# Shaping an antibody against a RbsD/FucU family protein

An arginine projects from a helix on the target, with an aspartate one turn before it and a phenylalanine one turn after. The target is a RbsD/FucU family protein from an uncultured Pseudoteredinibacter species, and the binder is an antibody Fv with a heavy chain (HC) and a light chain (LC). All structures and binding effects here are computed, not measured, and may be mistaken.

Target: MLKKIPDIISPDLLYTLAQMGHGDDIAIVDANFPATSHAQKLIRADASNSDQLLSAILQLMPIDDFSSDSLRVMAMANGELPTIAQDFSRICHFAEDREVLPHGLSRQDFYQQAKNAFCIVATSERRLYANCLIRKGVVPPGSTHS

Starting antibody: VH: QVQLQESGAEVMKPGASVKISCKATGYISFFQIIEWVKQRPGHGLEWIGEINPAAAKSYYNEKFKGKATFTADTSSNTAYMQLSSLTSEDSAVYYCARHTSEDYYWGQGTTLTVSS VL: DIELTQSPATLSVTPGDSVSLSCRASQSVSNYLHWYQQKSHESPRLLIKYLSQLDSGIPSRFSGSGSGTDFTLSINSVETEDFGMYFCQQEMSGKITFGGGTKLEIK

Here is the predicted structure of the unmutated complex.
């Protein structure tokens, strides 16, 4: 156990977050997502819900602020955003102290972008369409934690 | 089944401060965002703000900045709202609520009466 | 800064009537619009979440519809237990606002 690191962040996930650069994506996906077949790097977080894990990751990882689609979610078949998209957006809003609106992708487009992500984190999340992609940002100069 | 239990009714004098608690009981899991809402007689519902204990951050409706302060104790699953410099306009019922895509629970309300 | 305007302020009906309550947003709130019922001396009760999704245990005579900025709560064949306050709530943009409410009362 480390001070200041959320307990649900595994050593492998912590290492991965540190390896990611500005503009790299991390996908957080539900239990039904085809993670093994789509991941360049797969991390299993089998004891976590997707929103809980996102909250923990964003205590460590900044979100990109140069684009309007830094938070992407899987749209439902009817084109509407899933209800959890608002939870993801609120979590991002708290982490960044600014609005981070969800950008909806079709299931096919989400799969394609997840294939290009630096990492896919597979969770035990049972809610449908509970998937998001987050683009890593930068830590501003002079932003130190004393 | 989750319940939000608020602290009991308060009668306070003008100028005082009060702290209202909101404890989540039942199914205890990841402590999530708690909303605070004010309702005065003859008025609607007013959002005071919210706290995310995991992020250790709060957002306040501009109207309540300086009036309300949120804290939380994650070990006891309890959120707190402190109201300062009380006036008669602070007399209201105050609700806490857990509001996520899956959970829409309201506390029973805490009645605050501010009188001389 | 999203304002919700509910109309009418009061609606007087006889049990068995069908009614519609209006909520208008000052800007689009997508489908992040919820409806609550509040009876005297009780906490608000969620009726409809995300525009049209009926919450668990809510009678099917309640329904929600609308889009973007104009939203409607409909009650088919009002029952005596339905009288009370109704309000809409939005959660777009990380700030929550409530409408001013509509009182549903017996004629």
């Amino acid at each position: 156990m480390l001070k200041k690191i959320p307990d649900i962040i595994s050593p492998d996930l912590l290492y991965t977050l540190a390896q990611m650069g500005h503009g790299d994506d991390i996908a957080i996906v539900d239990a039904n997502f085809p993670a093994t077949s789509h991941a360049q790097k797969l991390i299993r977080a089998d004891a976590s819900n997707s929103d809980q894990l996102l909250s923990a990751i964003l205590q460590l990882m900044p979100i990109d602020d140069f684009s309007s689609d830094s938070l992407r979610v899987m749209a439902m078949a009817n084109g509407e955003l899933p209800t959890i998209a608002q939870d993801f957006s609120r979590i991002c809003h708290f982490a960044e102290d600014r609005e981070v609106l969800p950008h909806g992708l079709s299931r096919q487009d989400f799969y394609q972008q997840a294939k290009n992500a630096f990492c896919i984190v597979a969770t035990s999340e049972r809610r449908l369409y509970a998937n998001c992609l987050i683009r890593k940002g930068v830590v501003p100069p002079g932003s130190t934690h004393s | 089944q989750v319940q939000l239990q608020e602290s009991g009714a308060e009668v306070m004098k003008p100028g005082a401060s009060v702290k209202i608690s909101c404890k989540a009981t039942g199914y205890i899991s990841f402590f999530q965002i708690i909303e605070w809402v004010k309702q005065r007689p003859g008025h609607g519902l007013e959002w005071i703000g919210e706290i995310n204990p995991a992020a250790a951050k709060s957002y306040y409706n501009e109207k309540f900045k300086g009036k309300a302060t949120f804290t939380a104790d994650t070990s006891s699953n309890t959120a707190y709202m402190q109201l300062s410099s009380l006036t008669s306009e602070d007399s209201a019922v105050y609700y806490c609520a857990r509001h996520t895509s899956e959970d829409y629970y309201w506390g029973q309300g805490t009645t605050l009466t501010v009188s001389s | 800064d999203i304002e919700l305007t509910q109309s009418p302020a009061t609606l007087s009906v006889t049990p068995g009537d069908s009614v519609s309550l209006s909520c208008r947003a000052s800007q689009s709130v997508s489908n992040y619009l919820h409806w609550y019922q509040q009876k005297s001396h009780e906490s608000p009760r969620l009726l409809i979440k995300y525009l049209s999704q009926l919450d668990s245990g809510i009678p099917s005579r309640f329904s929600g519809s609308g889009s973007g900025t104009d939203f409607t709560l409909s009650i088919n064949s009002v029952e005596t237990e339905d009288f009370g306050m109704y309000f809409c709530q939005q959660e777009m943009s990380g700030k929550i606002t409530f409408g001013g409410g509509t009182k549903l009362e017996i004629k």

Numbering runs sequentially along each chain, without an antibody scheme. Antibody residues carry HC or LC, and all others belong to the target. Each mutant is compared with the current lead, initially the starting antibody.

## Around Arg90 and Phe94

What happens with HC S58F? HC Ser58, in CDR-H2, makes no steady target contact, though both its neighbours touch Phe94.

Result: Predicted affinity falls sharply, and the mutant has no reliable docked structure. The contacts offer no explanation, but a bulky ring may disturb the loop that positions those neighbours.

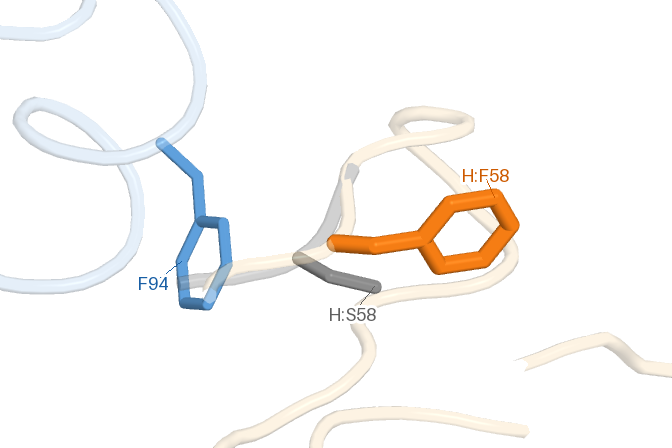
HC S58F near target Phe94, with the old side chain in gray, the new one in orange and the target in blue. Throughout, dashed lines are the polar contacts of just the one model drawn; a bond that most other predictions lack is treated as absent in the text.

How does LC E91T fare? LC Glu91, in CDR-L3, forms a salt bridge with Arg90, rests against Gln86 and hydrogen-bonds to it through the backbone.

Result: Predicted affinity rises greatly, and this mutant becomes the lead. LC Thr91 gives up the salt bridge but hydrogen-bonds to Gln86. LC Asn31 gains contact with Glu80, LC Tyr32 with the Pro82 backbone, and HC Phe31 with Asp87. Arg90 already had HC Glu35 and HC Glu50 as partners, so a small neutral residue may relieve crowded negative charge and let the loops settle.

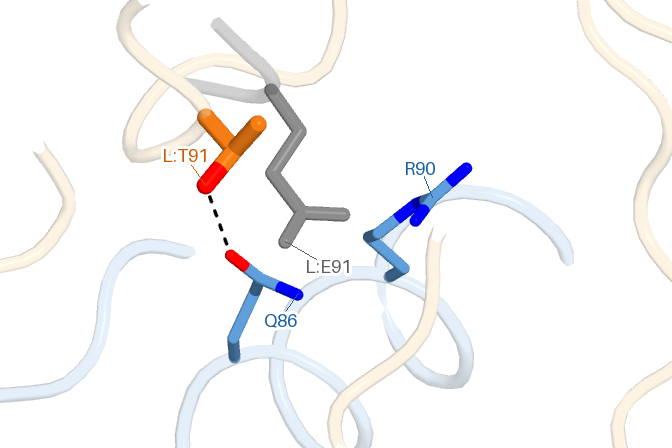
LC E91T with target Gln86 and Arg90.

## The light chain from Glu80 to Glu99

What follows from LC N31I, Y32A and S93H together? LC Asn31 touches Glu80 and hydrogen-bonds to the Leu81 backbone. LC Tyr32 lies against Leu81, Ala85 and Gln86, with hydrogen bonds to the backbones of Pro82 and Gln86. LC Ser93 hydrogen-bonds to Glu99.

Result: A steep fall in predicted affinity leaves the lead in place. LC His93 still bonds to Glu99, but LC Ile31 moves to Thr83 and LC Ala32 only grazes Gln86. Losing the ring and the bonds to the target backbone is a likely cause, though the changes are not tested separately.

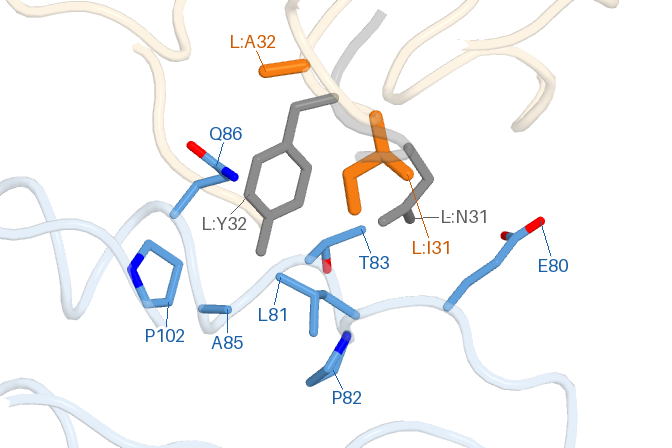
LC Y32A and N31I with target residues including Glu80, Leu81, Pro82 and Gln86.

## The heavy chain along the helices

What does HC F30L do? HC Phe30, in CDR-H1, sits against Asp51, Gln52 and Ser55.

Result: Predicted affinity falls. HC Leu30 holds no steady contact, and HC Phe31 loses Asp87. Leucine is also hydrophobic, but probably lacks the reach and flat face needed to cover this helix.

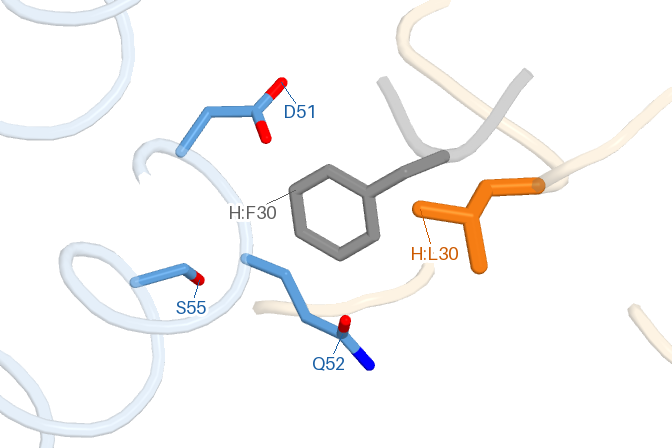
HC F30L with target Asp51, Gln52 and Ser55.

How about combining HC F31L, T100P and E102M? HC Phe31 contacts Asp87, Arg90 and Ile91. In CDR-H3, HC Thr100 brushes Gln86, Asp87 and Arg90, while HC Glu102 forms a salt bridge with Arg127.

Result: Predicted affinity drops far below the lead's, and no dependable binding arrangement emerges. The mutant removes a ring and a charge while adding a proline that could reshape the loop, and any of these might contribute.

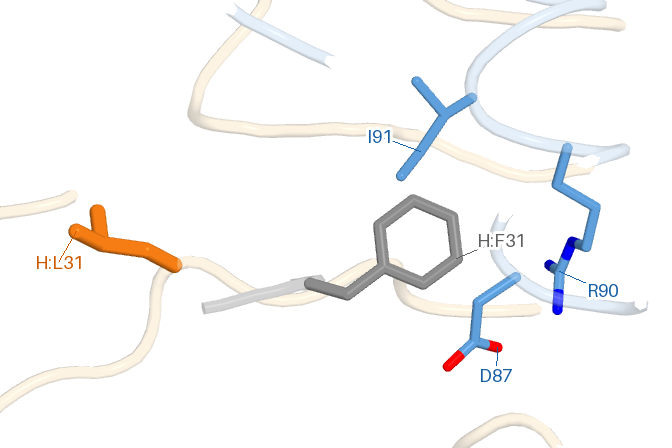
HC F31L, overlaid on the lead's pose, with target Asp87, Arg90 and Ile91.

What comes of HC S101D with LC L51F and G94R? HC Ser101 touches Thr83 and hydrogen-bonds to Asp87 through both side chain and backbone. LC Leu51 skims Glu80, and the LC Gly94 backbone bonds to Glu99.

Result: Predicted affinity holds about level, so none is kept. HC Asp101 pairs with Arg127 but sits close to the like charge of Asp87. LC Phe51 rests on Glu80. LC Arg94 bridges to Asp97, while HC Lys57 loses its own bridge there. The gains and costs may cancel.

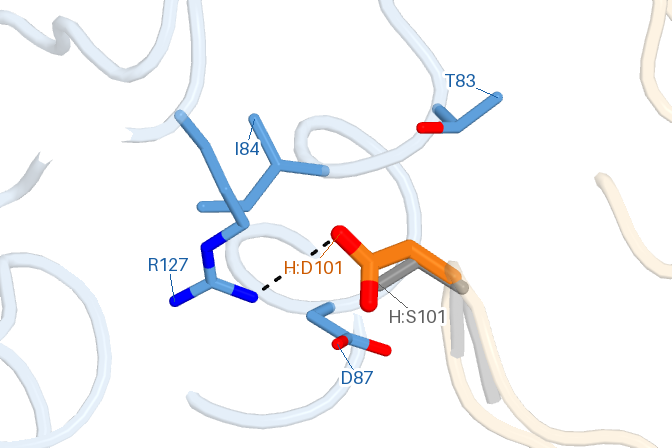
HC S101D with target Thr83, Ile84, Asp87 and Arg127.

What is the effect of HC S101A alone? It removes the hydroxyl that bonds to Asp87.

Result: Predicted affinity is essentially unchanged, and the serine stays. HC Ala101 keeps the Thr83 contact and the backbone bond to Asp87, suggesting that the hydroxyl adds little.

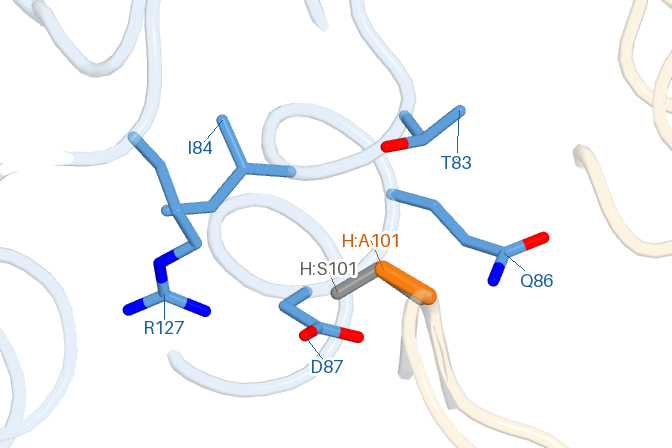
HC S101A with target residues including Thr83 and Asp87.

## Leu81 and CDR-L1

Where does LC S30Y take us? LC Ser30 lies at the edge of the interface, only just reaching Leu81.

Result: Predicted affinity rises, and the change joins LC E91T in the lead. LC Tyr30 lies against Leu81, plausibly covering hydrophobic surface that serine leaves exposed. The gain comes even though HC His99 loses its backbone bond to Arg90.

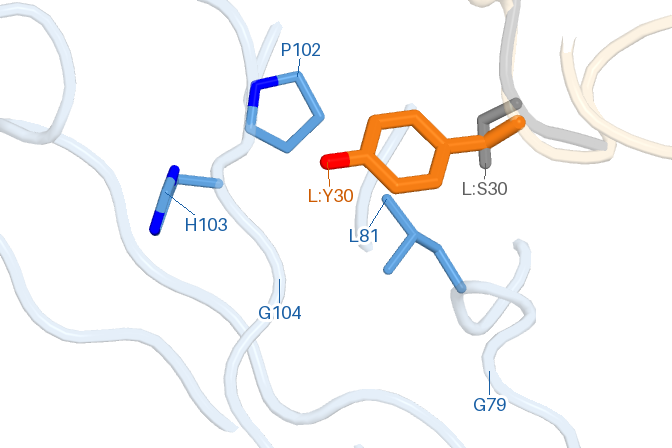
LC S30Y with target residues including Gly79, Leu81 and Pro102.

## CDR-H1 and CDR-H2

What does HC F31L do by itself? The phenylalanine lies across Asp87, Arg90 and Ile91.

Result: Predicted affinity falls. HC Leu31 finds no lasting contact, and HC Phe30 slips off Asp51 and Ser55, although HC His99 regains Arg90. The adjacent rings seem to support each other's placement. This change may therefore account for part of the earlier loss in combination.

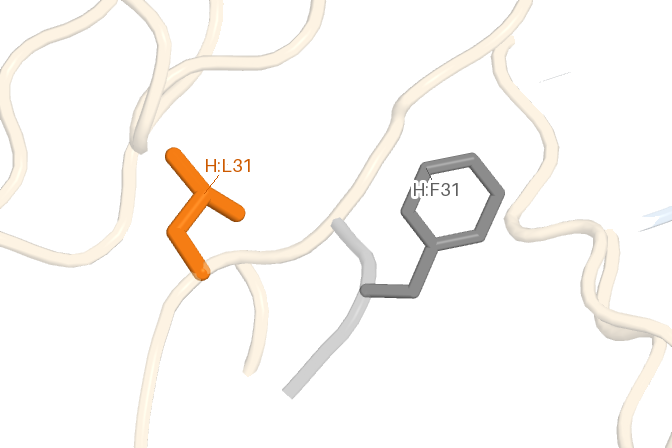
HC F31L, with the lead overlaid on the mutant's pose.

And HC N52L? The polar HC Asn52 rests against the ring of Phe94.

Result: There is no clear shift in predicted affinity, and the lead stands. HC Leu52 also touches Phe94, while HC Phe31 loses Asp87 and LC Met92 loses Leu101. A greasier partner for the ring apparently brings no net benefit alone.

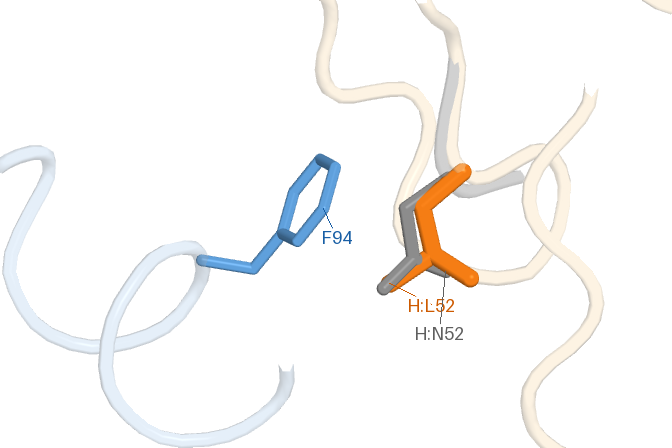
HC N52L with target Phe94.

What about HC F30M? It puts a long, flexible side chain where the ring meets Asp51, Gln52 and Ser55.

Result: Predicted affinity falls. HC Met30 makes no steady contact, and HC Phe31 comes away from Asp87 and Arg90. As with leucine, hydrophobicity seems insufficient without the ring's shape.

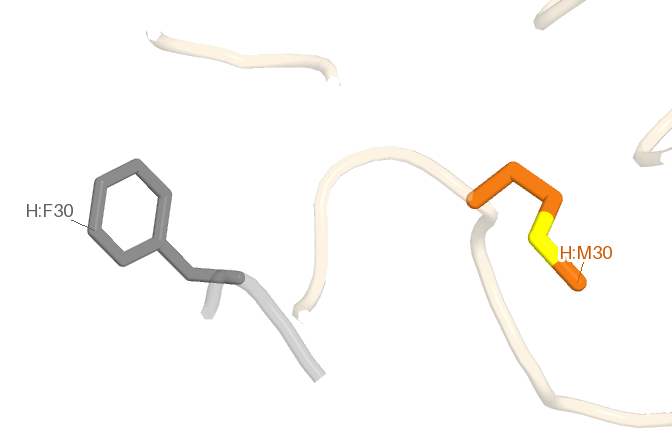
HC F30M, with the lead overlaid on the mutant's pose.

## The CDR3 loops

What happens when HC N52L comes with HC Y104I and LC M92F? HC Asn52 touches Phe94, HC Tyr104 has no steady target contact, and LC Met92 lies against Leu101 and Pro102.

Result: Predicted affinity rises, and all three changes enter the lead. HC Leu52 and LC Phe92 keep the same partners, and HC Ile104 stays off the target. HC Phe31 trades Asp87 for Phe94, and the HC Ser101 backbone bond moves from Asp87 to Thr83. A ring may fit Leu101 and Pro102 better than methionine does, but the credit belongs to the combination.

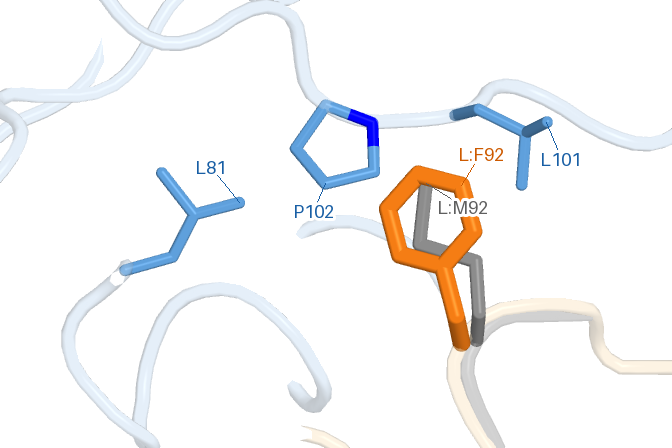
LC M92F with target Leu81, Leu101 and Pro102.

How does this lead respond to HC S101N? The serine now touches Thr83, bonds to it through the backbone, and hydrogen-bonds to Asp87.

Result: Predicted affinity stays about the same, and the change is not kept. HC Asn101 preserves these interactions and also leans on Asp87, apparently without net benefit.

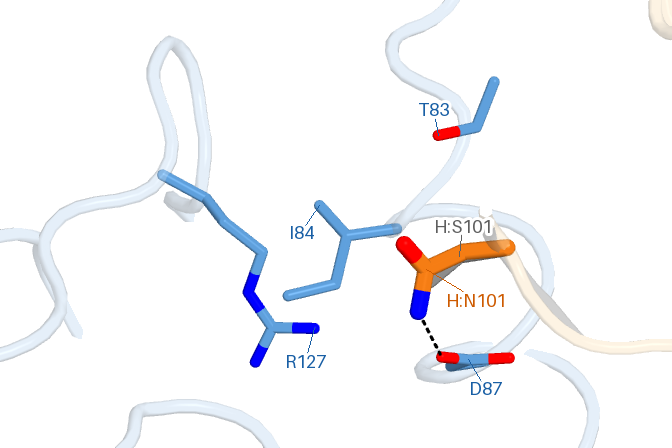
HC S101N with target Thr83, Ile84, Asp87 and Arg127.

And HC S101A in this setting? Again it removes the hydroxyl directed at Asp87.

Result: Predicted affinity scarcely moves, so serine remains. HC Ala101 loses the Asp87 bond, keeps its hold on Thr83 and touches Ile84. Backbone placement seems to matter more here than side-chain identity.

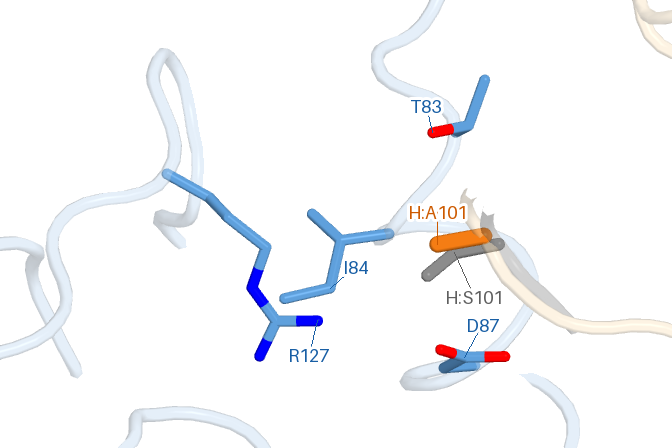
HC S101A with target Thr83, Ile84, Asp87 and Arg127.

## What the target wants

The best design carries HC N52L and Y104I with LC S30Y, E91T and M92F. Its predicted affinity is far above that of the start, and its interface is modelled with confidence.

Final antibody: VH: QVQLQESGAEVMKPGASVKISCKATGYISFFQIIEWVKQRPGHGLEWIGEILPAAAKSYYNEKFKGKATFTADTSSNTAYMQLSSLTSEDSAVYYCARHTSEDIYWGQGTTLTVSS VL: DIELTQSPATLSVTPGDSVSLSCRASQSVYNYLHWYQQKSHESPRLLIKYLSQLDSGIPSRFSGSGSGTDFTLSINSVETEDFGMYFCQQTFSGKITFGGGTKLEIK

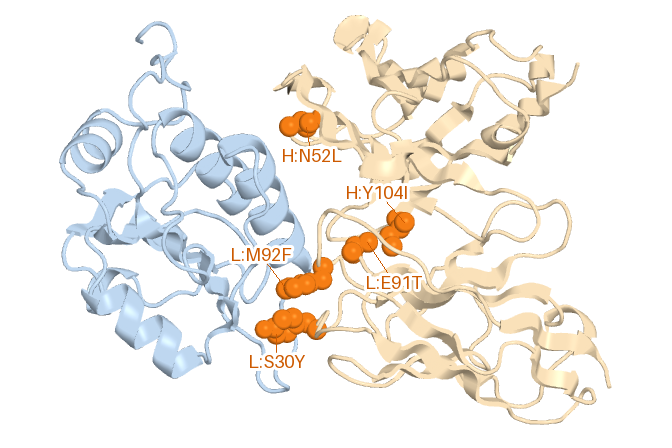
The final complex, with the target in pale blue, the antibody in pale orange and the changed side chains as orange spheres.

The predictions favor aromatic rings at HC 30, against the helix bearing Gln52, and at HC 31, against Arg90, Ile91 and Phe94. They favor tyrosine over serine at LC 30, beside Leu81, and neutral threonine over glutamate at LC 91, beside Gln86. With less certainty, because these changes come in groups, they favor keeping LC Asn31 and LC Tyr32 for bonds to the target backbone, and phenylalanine at LC 92.

The final model pairs HC Glu50 with Arg90, HC Lys57 with Asp97 and HC Glu102 with Arg127, but extra salt bridges do not reliably help. HC 101 tolerates serine, alanine or asparagine. The predictions argue against phenylalanine at HC 58, a further acid beside Arg90 at LC 91, and nonaromatic replacements for the CDR-H1 rings.